Designing a minibinder against a cyanobacterial DUF6883 protein

The target was a DUF6883 domain-containing protein from unclassified Cyanobacteriota, possibly just one domain of it, with this sequence: MRIPVGADIPQEKLTHYLLLPKARNDKSKFLAQAGFTQEHPDALRLAIVSLTQSTETVEDGNNEYGVFYRIEGTLQGINGRNLAVIIIWIRWDVDNSFHFVTLKPQREPRT

The starting design was a helical minibinder of 71 residues: MIKLSREQIERYLKEDPSKLIAAFAFELYKANGGKIGPKPHYLFEGAIDEYAGASIETIVEAVMEFIKELQ

Predicted starting complex, target first:
């Protein structure tokens, strides 16, 4: 199963979390290796969408709110470098809509 | 109002922190009347990141406090 086109990725998740420099667990430095910056969040959005649309999901359990889907793959950077990532989506039980949860590096395979 | 119990928070953190992040986003959506609103769901994950390496109990307390201060 693949996540449908038009699934929700909140813009502020990109600008105010993934691409925001932080002291700890700073995903922005990881993403910057591939050229993604806070000033141009649409590049990251397109990369997430492209990987999502080209990759079959693995169902990764559920909770009271819906079913989780995991994508493991390569996020293609704008500077010729690629990142091994895990992308997490949820399908809400209430209306079957799909929502971006988070993106994390694959370098934690035993977590 | 964001309705996440201490038990739910602890359970999600033990299973997979992504489940807590998704639960918070959904409860915030409900509290905003079924809209993805201006309340800062994106700040929640960042706040949890600051507790990397802390005990589950410490993270649960931090999450409870974060939710309390949003309301």
């Amino acid at each position: 199963m693949r996540i449908p086109v038009g699934a929700d990725i909140p813009q502020e998740k990109l600008t105010h979390y993934l691409l925001l420099p932080k002291a700890r667990n700073d995903k922005s430095k990881f993403l910057a290796q591939a050229g993604f910056t806070q000033e141009h969040p649409d590049a990251l959005r397109l990369a997430i969408v492209s990987l999502t649309q080209s990759t079959e999901t693995v169902e990764d359990g559920n909770n009271e709110y819906g079913v989780f889907y995991r994508i493991e793959g390569t996020l293609q950077g704008i500077n010729g470098r690629n990142l091994a990532v895990i992308i997490i989506w949820i399908r809400w039980d209430v209306d079957n809509s799909f929502h971006f949860v988070t993106l994390k590096p694959q370098r934690e395979p035993r977590t | 109002m964001i309705k996440l119990s201490r038990e739910q928070i602890e359970r999600y953190l033990k299973e997979d922190p992504s489940k807590l992040i998704a639960a918070f986003a959904f409860e915030l959506y409900k509290a905003n009347g079924g809209k993805i609103g201006p309340k800062p769901h994106y700040l929640f994950e960042g706040a949890i990141d600051e507790y990397a390496g802390a005990s589950i109990e410490t993270i649960v307390e931090a999450v409870m406090e974060f939710i309390k201060e949003l309301q």

The site on the target had two main parts. One was a largely hydrophobic patch formed by Tyr65, Phe68, Ile88, Ile90, Trp92, Val94 and Val101, with acidic Asp60 and Glu64 at its edge. The binder's first two helices lay there. The other, met by the third helix, was more polar, with His16 and Tyr17 set among Lys13, Lys22 and Lys27.

All structures and outcomes here were computed, and none was measured in an experiment. Each trial made one or more replacements in the baseline, the best design up to that point.

Trial 1 made D49S in the third helix. Binder Asp49 had formed a salt bridge with target Lys22 and hydrogen bonds with Tyr17 and Asn25. D49S was flagged for a large predicted loss of affinity and was dropped. No reliable bound arrangement emerged, but serine plausibly lacked the reach and charge that this lysine-rich region favored.

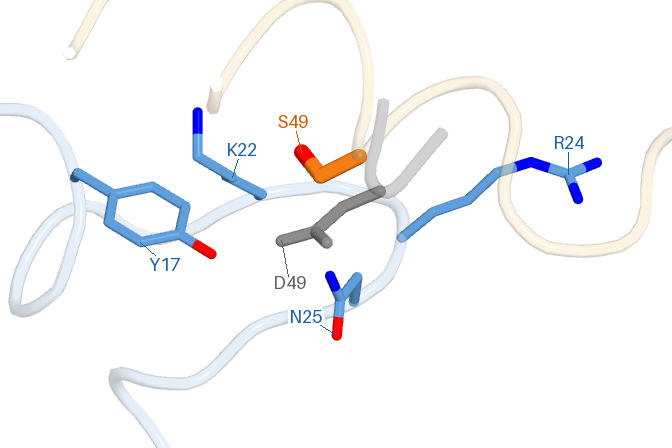
D49S near target Tyr17, Lys22, Arg24 and Asn25, with the old side chain gray, the new one orange and target residues blue. Dashes in these pictures mark polar contacts in a single prediction; the text counts only contacts that most of the models share.

Trial 2 made Y12D in the first helix, where binder Tyr12 had rested against target Asn63, Glu64 and Tyr65 and hydrogen-bonded to Glu64. The variant showed a large drop in predicted affinity and was set aside. Its placement was uncertain, though exchanging a broad ring for a negative charge beside a glutamate probably cost packing and added repulsion.

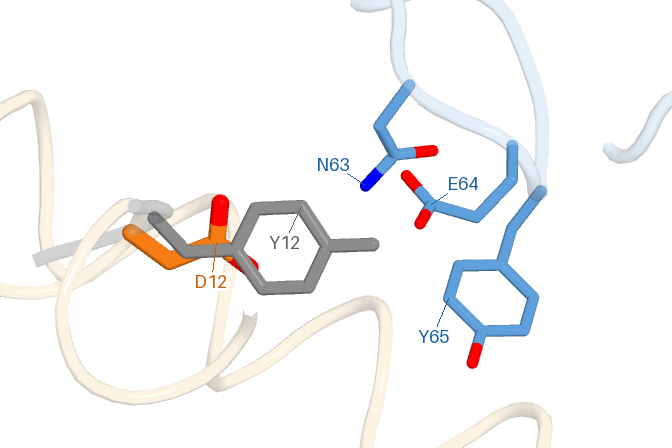
Y12D beside target Asn63, Glu64 and Tyr65.

Trial 3 made F26R in the second helix. Binder Phe26 had nestled against target Tyr65, Trp92 and Val94. In this variant the modelled interaction was weakened, so the baseline stood. Arginine still touched both aromatic rings but not Val94, suggesting that a flexible, charged side chain filled this hydrophobic spot less well.

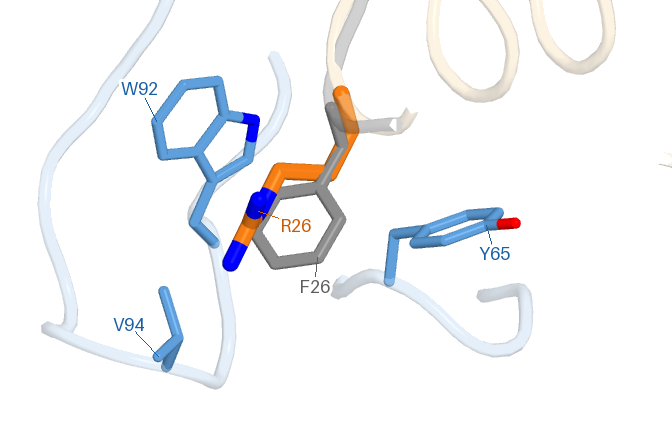
F26R with target Tyr65, Trp92 and Val94.

Trial 4 combined D16N+Y29H. Binder Asp16, in a loop, had sat near the like charge of target Asp60, and binder Tyr29, in the second helix, had leaned on target Trp92. Engineered into the baseline, the pair greatly loosened predicted binding and was discarded. Removing a repulsion might have been expected to help, but without a dependable structure or separate tests, the loss could not be assigned to either replacement.

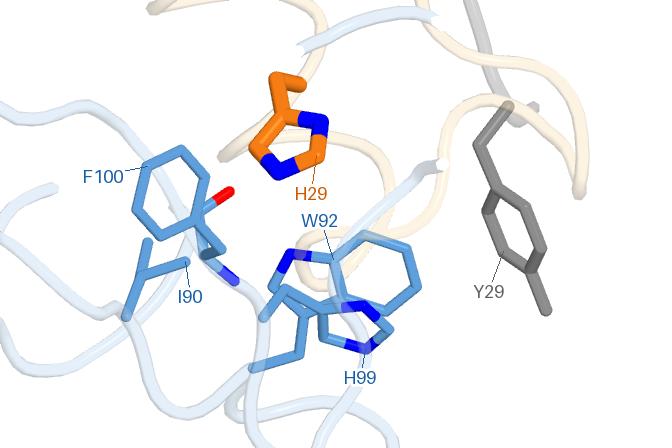
Y29H, laid onto the earlier design's pose, with target Ile90, Trp92, His99 and Phe100.

Trial 5 made E50Q in the third helix, where binder Glu50 had only grazed target Lys22, Ala23 and Arg24. Compared with the baseline, E50Q produced about equivalent predicted binding and was not adopted. A backbone hydrogen bond to target Arg24 appeared, but the charge at this peripheral position seemed to matter little.

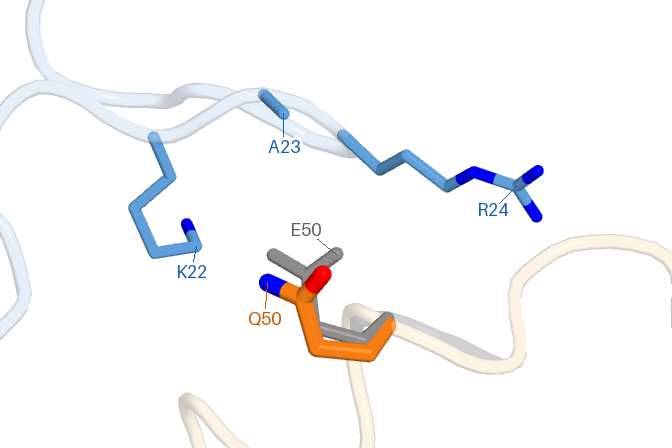
E50Q alongside target Lys22, Ala23 and Arg24.

Trial 6 combined Y12M+Y29F+Y42V. Binder Tyr12 had contacted the target loop around Glu64, and binder Tyr29 had touched target Trp92. In the third helix, Tyr42 had covered target Glu12, Lys13 and His16. The combination was flagged for a predicted affinity loss and was dropped. The complex could not be modelled with confidence, so contacts offered no explanation.

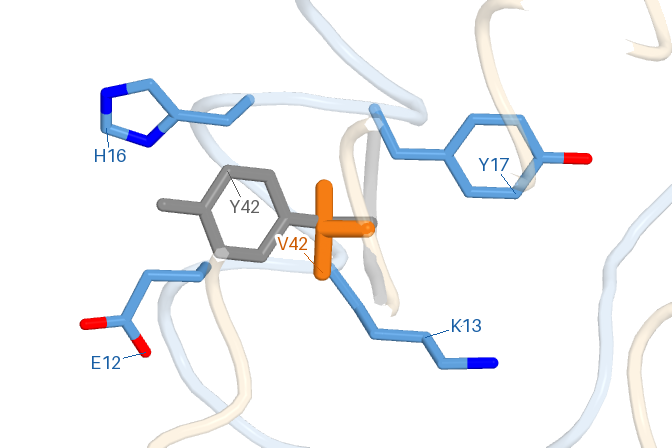
Y42V near target Glu12, Lys13, His16 and Tyr17.

Trial 7 combined Q8L+F26I+D49N. In the binder, first-helix Gln8 had hydrogen-bonded to target Tyr65, Phe26 had occupied the hydrophobic patch, and Asp49 had paired with target Lys22. The variant gave a large predicted affinity loss and was rejected. No trustworthy pose resulted. It had given up a hydrogen-bonding group, an aromatic ring and a charge together, and any of them might have mattered.

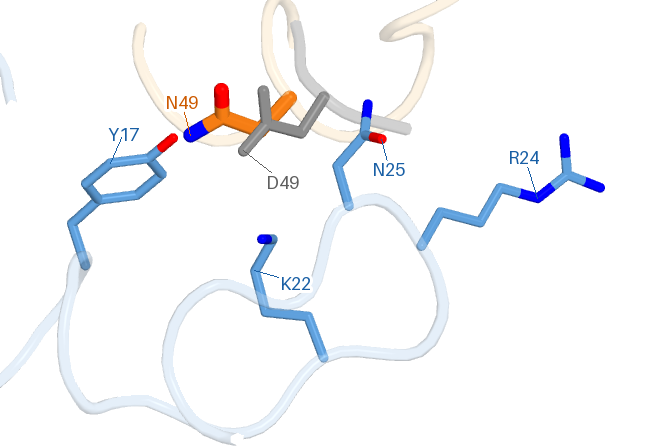
D49N, laid onto the earlier design's pose, with target Tyr17, Lys22, Arg24 and Asn25.

Trial 8 combined K19R+Y42V+E45N. Binder Lys19, in the second helix, had touched target Phe68, and binder Tyr42 had lain across target Glu12, Lys13 and His16. Binder Glu45 had made salt bridges with target Lys13 and Lys27 and hydrogen bonds with Tyr17 and Thr102. In this variant the predicted interaction was strengthened, and all three replacements entered the baseline.

Arg19 kept the contact with target Phe68 and reached Asp60, forming a salt bridge and a hydrogen bond to its backbone. Val42 added packing against target Tyr17, while Asn45 retained only its packing on that ring. Arginine's longer reach was a plausible source of the gain, but this trial did not isolate it.

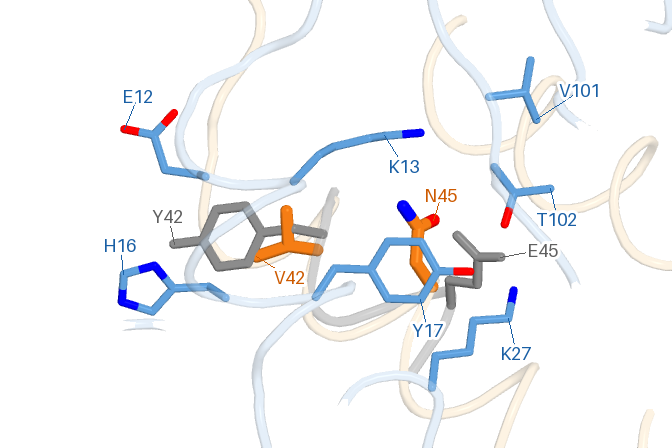
Y42V and E45N with target Glu12, Lys13, His16, Tyr17, Lys27, Val101 and Thr102.

Trial 9 combined Y29F+G46N. Binder Tyr29 had rested on target Trp92, while Gly46, in the binder's third helix, had scarcely reached target Tyr17 and Lys22. Built into the baseline, the pair tightened predicted binding, and both were carried forward. Phe29 still met target Trp92. Asn46 packed against target Tyr17 and Lys22 and hydrogen-bonded to Lys22 and the His16 backbone. Filling the space beside the glycine probably helped, although Y29F may also have contributed.

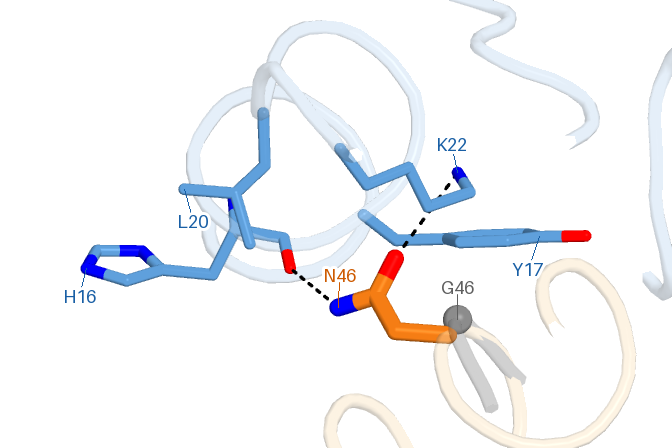
G46N among target His16, Tyr17, Leu20 and Lys22.

Trial 10 made V42A. Binder Val42 had touched target Glu12, Lys13, His16 and Tyr17. Relative to the baseline, V42A produced looser predicted binding, so valine stayed. Alanine no longer reached Tyr17, and new hydrogen bonds from binder Asn45 apparently did not make up for packing lost here and elsewhere.

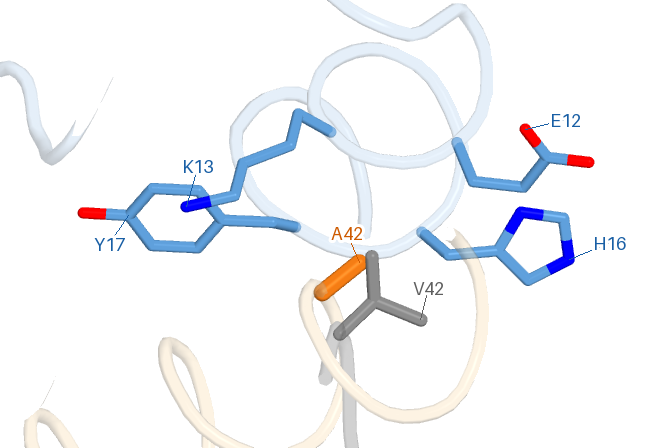
V42A facing target Glu12, Lys13, His16 and Tyr17.

Trial 11 combined L4K+R19N. Binder Leu4, in a loop, had just brushed target Tyr65, whereas binder Arg19 had engaged target Asp60 and Phe68. The pair was flagged for a large loss of predicted affinity and was dropped. The binder's position was uncertain. Asparagine could not supply the salt bridge, a likely cost, but the new lysine might have done harm too.

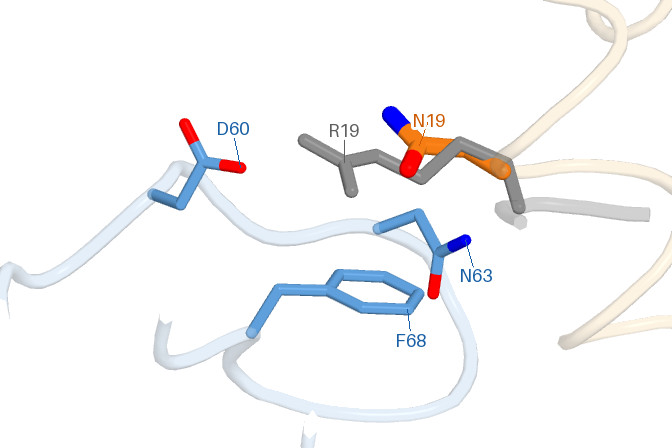
R19N, laid onto the earlier design's pose, with target Asp60, Asn63 and Phe68.

Trial 12 made F26Y, adding a hydroxyl to the binder ring that lay against target Tyr65, Trp92 and Val94. The variant came out near parity in predicted affinity, and phenylalanine was retained. Tyrosine kept the same partners, including the Val94 that arginine had missed, which suggested that either aromatic ring suited the patch.

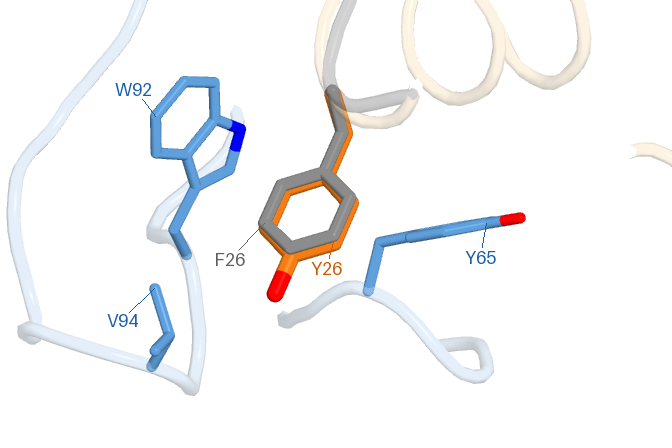
F26Y against target Tyr65, Trp92 and Val94.

Trial 13 combined R11Y+A22N+D49E. Binder Arg11, in the first helix, had paired with target Glu64, and binder Ala22, in the second, had tucked against the patch around target Phe68 and Val101. Binder Asp49 by then bridged target Lys22 and Lys27. In this variant the modelled interaction was greatly weakened, and nothing was kept.

Glu49 preserved both salt bridges, but Tyr11 made no consistent contact, and Asn22 lost target Val101 while hydrogen-bonding to Trp92. The missing charge pair and a polar group in the hydrophobic patch were the likelier causes, though neither was tested alone.

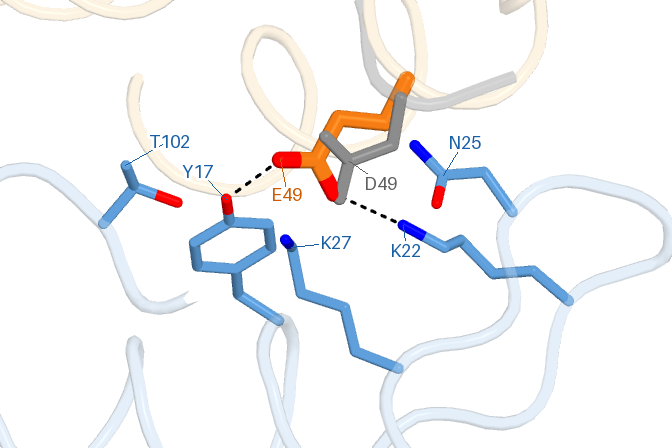
D49E with target Tyr17, Lys22, Asn25, Lys27 and Thr102.

Trial 14 made D49W. Besides pairing with those lysines, binder Asp49 had contacted target Tyr17 and Asn25. Introduced into the baseline, D49W loosened predicted binding and was rejected. Trp49 hydrogen-bonded to target Tyr17 and, through the backbone, Asn25, but both salt bridges vanished. Bulk apparently could not stand in for the negative charge.

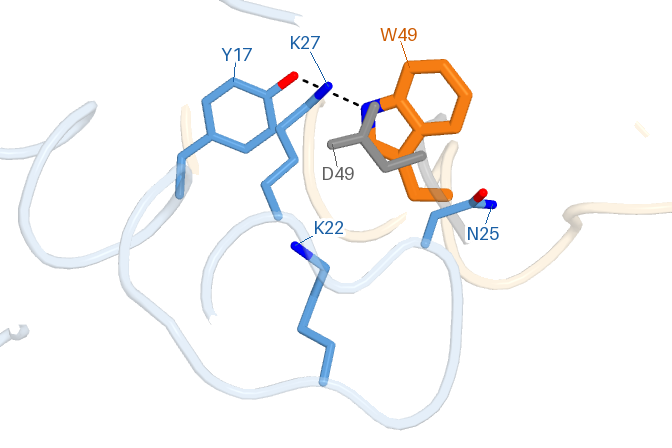
D49W near target Tyr17, Lys22, Asn25 and Lys27.

Trial 15 made H41D in the third helix, where binder His41 had rested against target Lys13. Compared with the baseline, H41D produced tighter predicted binding and was carried forward. Asp41 formed a salt bridge with that lysine, and binder Asn45 gained a hydrogen bond to it. Giving the positive charge a complementary partner was the likely benefit.

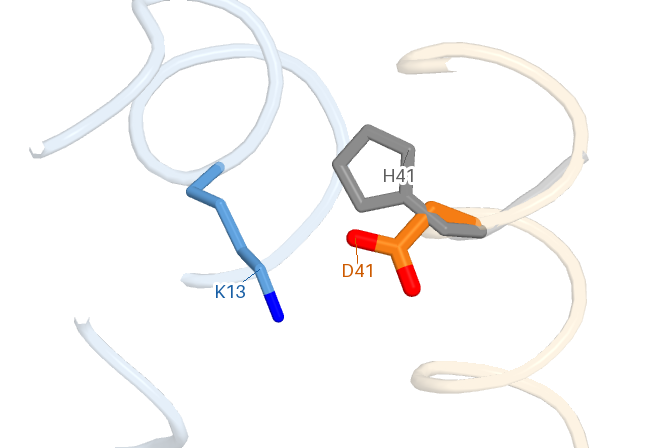
H41D beside target Lys13.

Trial 16 combined R19K+N46G+V63L. Binder Arg19 had held target Asp60 and Phe68, and binder Asn46 had engaged target His16, Tyr17 and Lys22. Val63, in the binder's fourth helix, had no regular target contact. The set was flagged for a large predicted affinity loss and was discarded. Lys19 kept only target Phe68, Gly46 hardly touched anything on the target, and Leu63 stayed out of the interface. The two reversions probably explained the loss, although an effect of Leu63 on the fold could not be excluded.

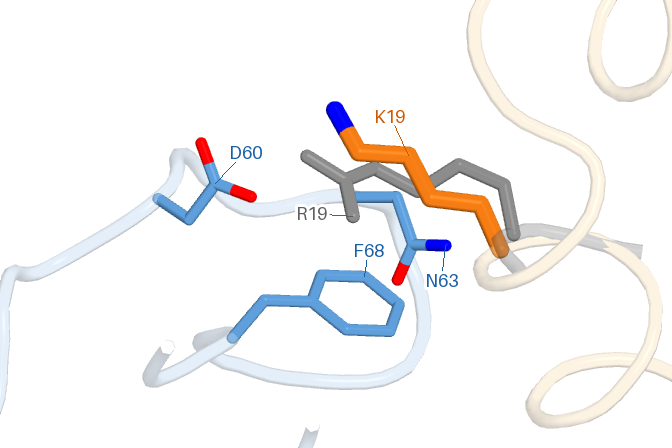
R19K with target Asp60, Asn63 and Phe68.

Trial 17 made R19N alone, replacing the binder arginine that paired with target Asp60 and lay on Phe68. The variant showed a loss of predicted affinity, so arginine remained. Asn19 still touched target Phe68 but, like lysine, missed Asp60, supporting the inference that this link was what made arginine useful.

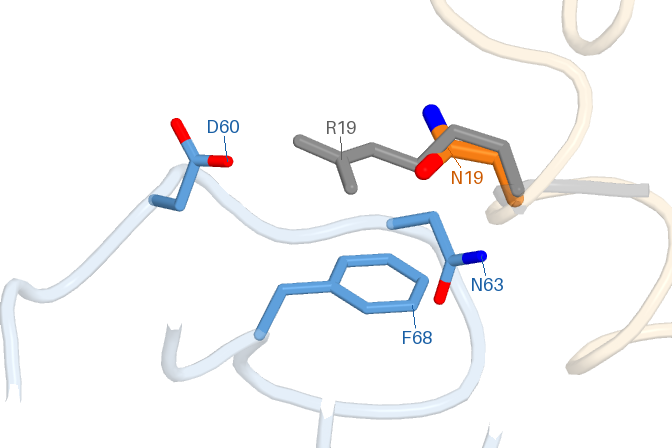
R19N near target Asp60, Asn63 and Phe68.

The best design overall came from trial 15 and carried K19R+Y29F+H41D+Y42V+E45N+G46N. It was predicted to bind far better than the start, with a confidently modelled interface. Its sequence was: MIKLSREQIERYLKEDPSRLIAAFAFELFKANGGKIGPKPDVLFNNAIDEYAGASIETIVEAVMEFIKELQ

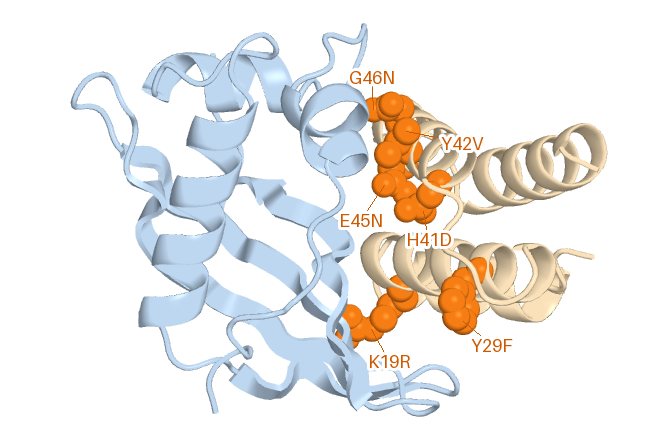
The whole final complex, with the target pale blue, the binder pale orange and side chains that differ from the start as orange spheres.

Taken together, the predictions favored a binder that covered the hydrophobic patch and matched the charges on either side. On the patch, that meant phenylalanine or tyrosine at binder position 26, accompanied in the best design by Ile21, Ala22 and Phe29. At the acidic edge, they favored Arg19 reaching target Asp60 and Tyr12 lying on target Glu64 and Tyr65, with binder Arg11 nearby. Along the third helix, they favored aspartates at 41 and 49 facing the target's lysines, valine over alanine at 42, and probably a hydrogen-bonding asparagine at 46. They disfavored an acid at binder position 12, arginine at 26, a shorter side chain at 19 and loss of the negative charge at 49.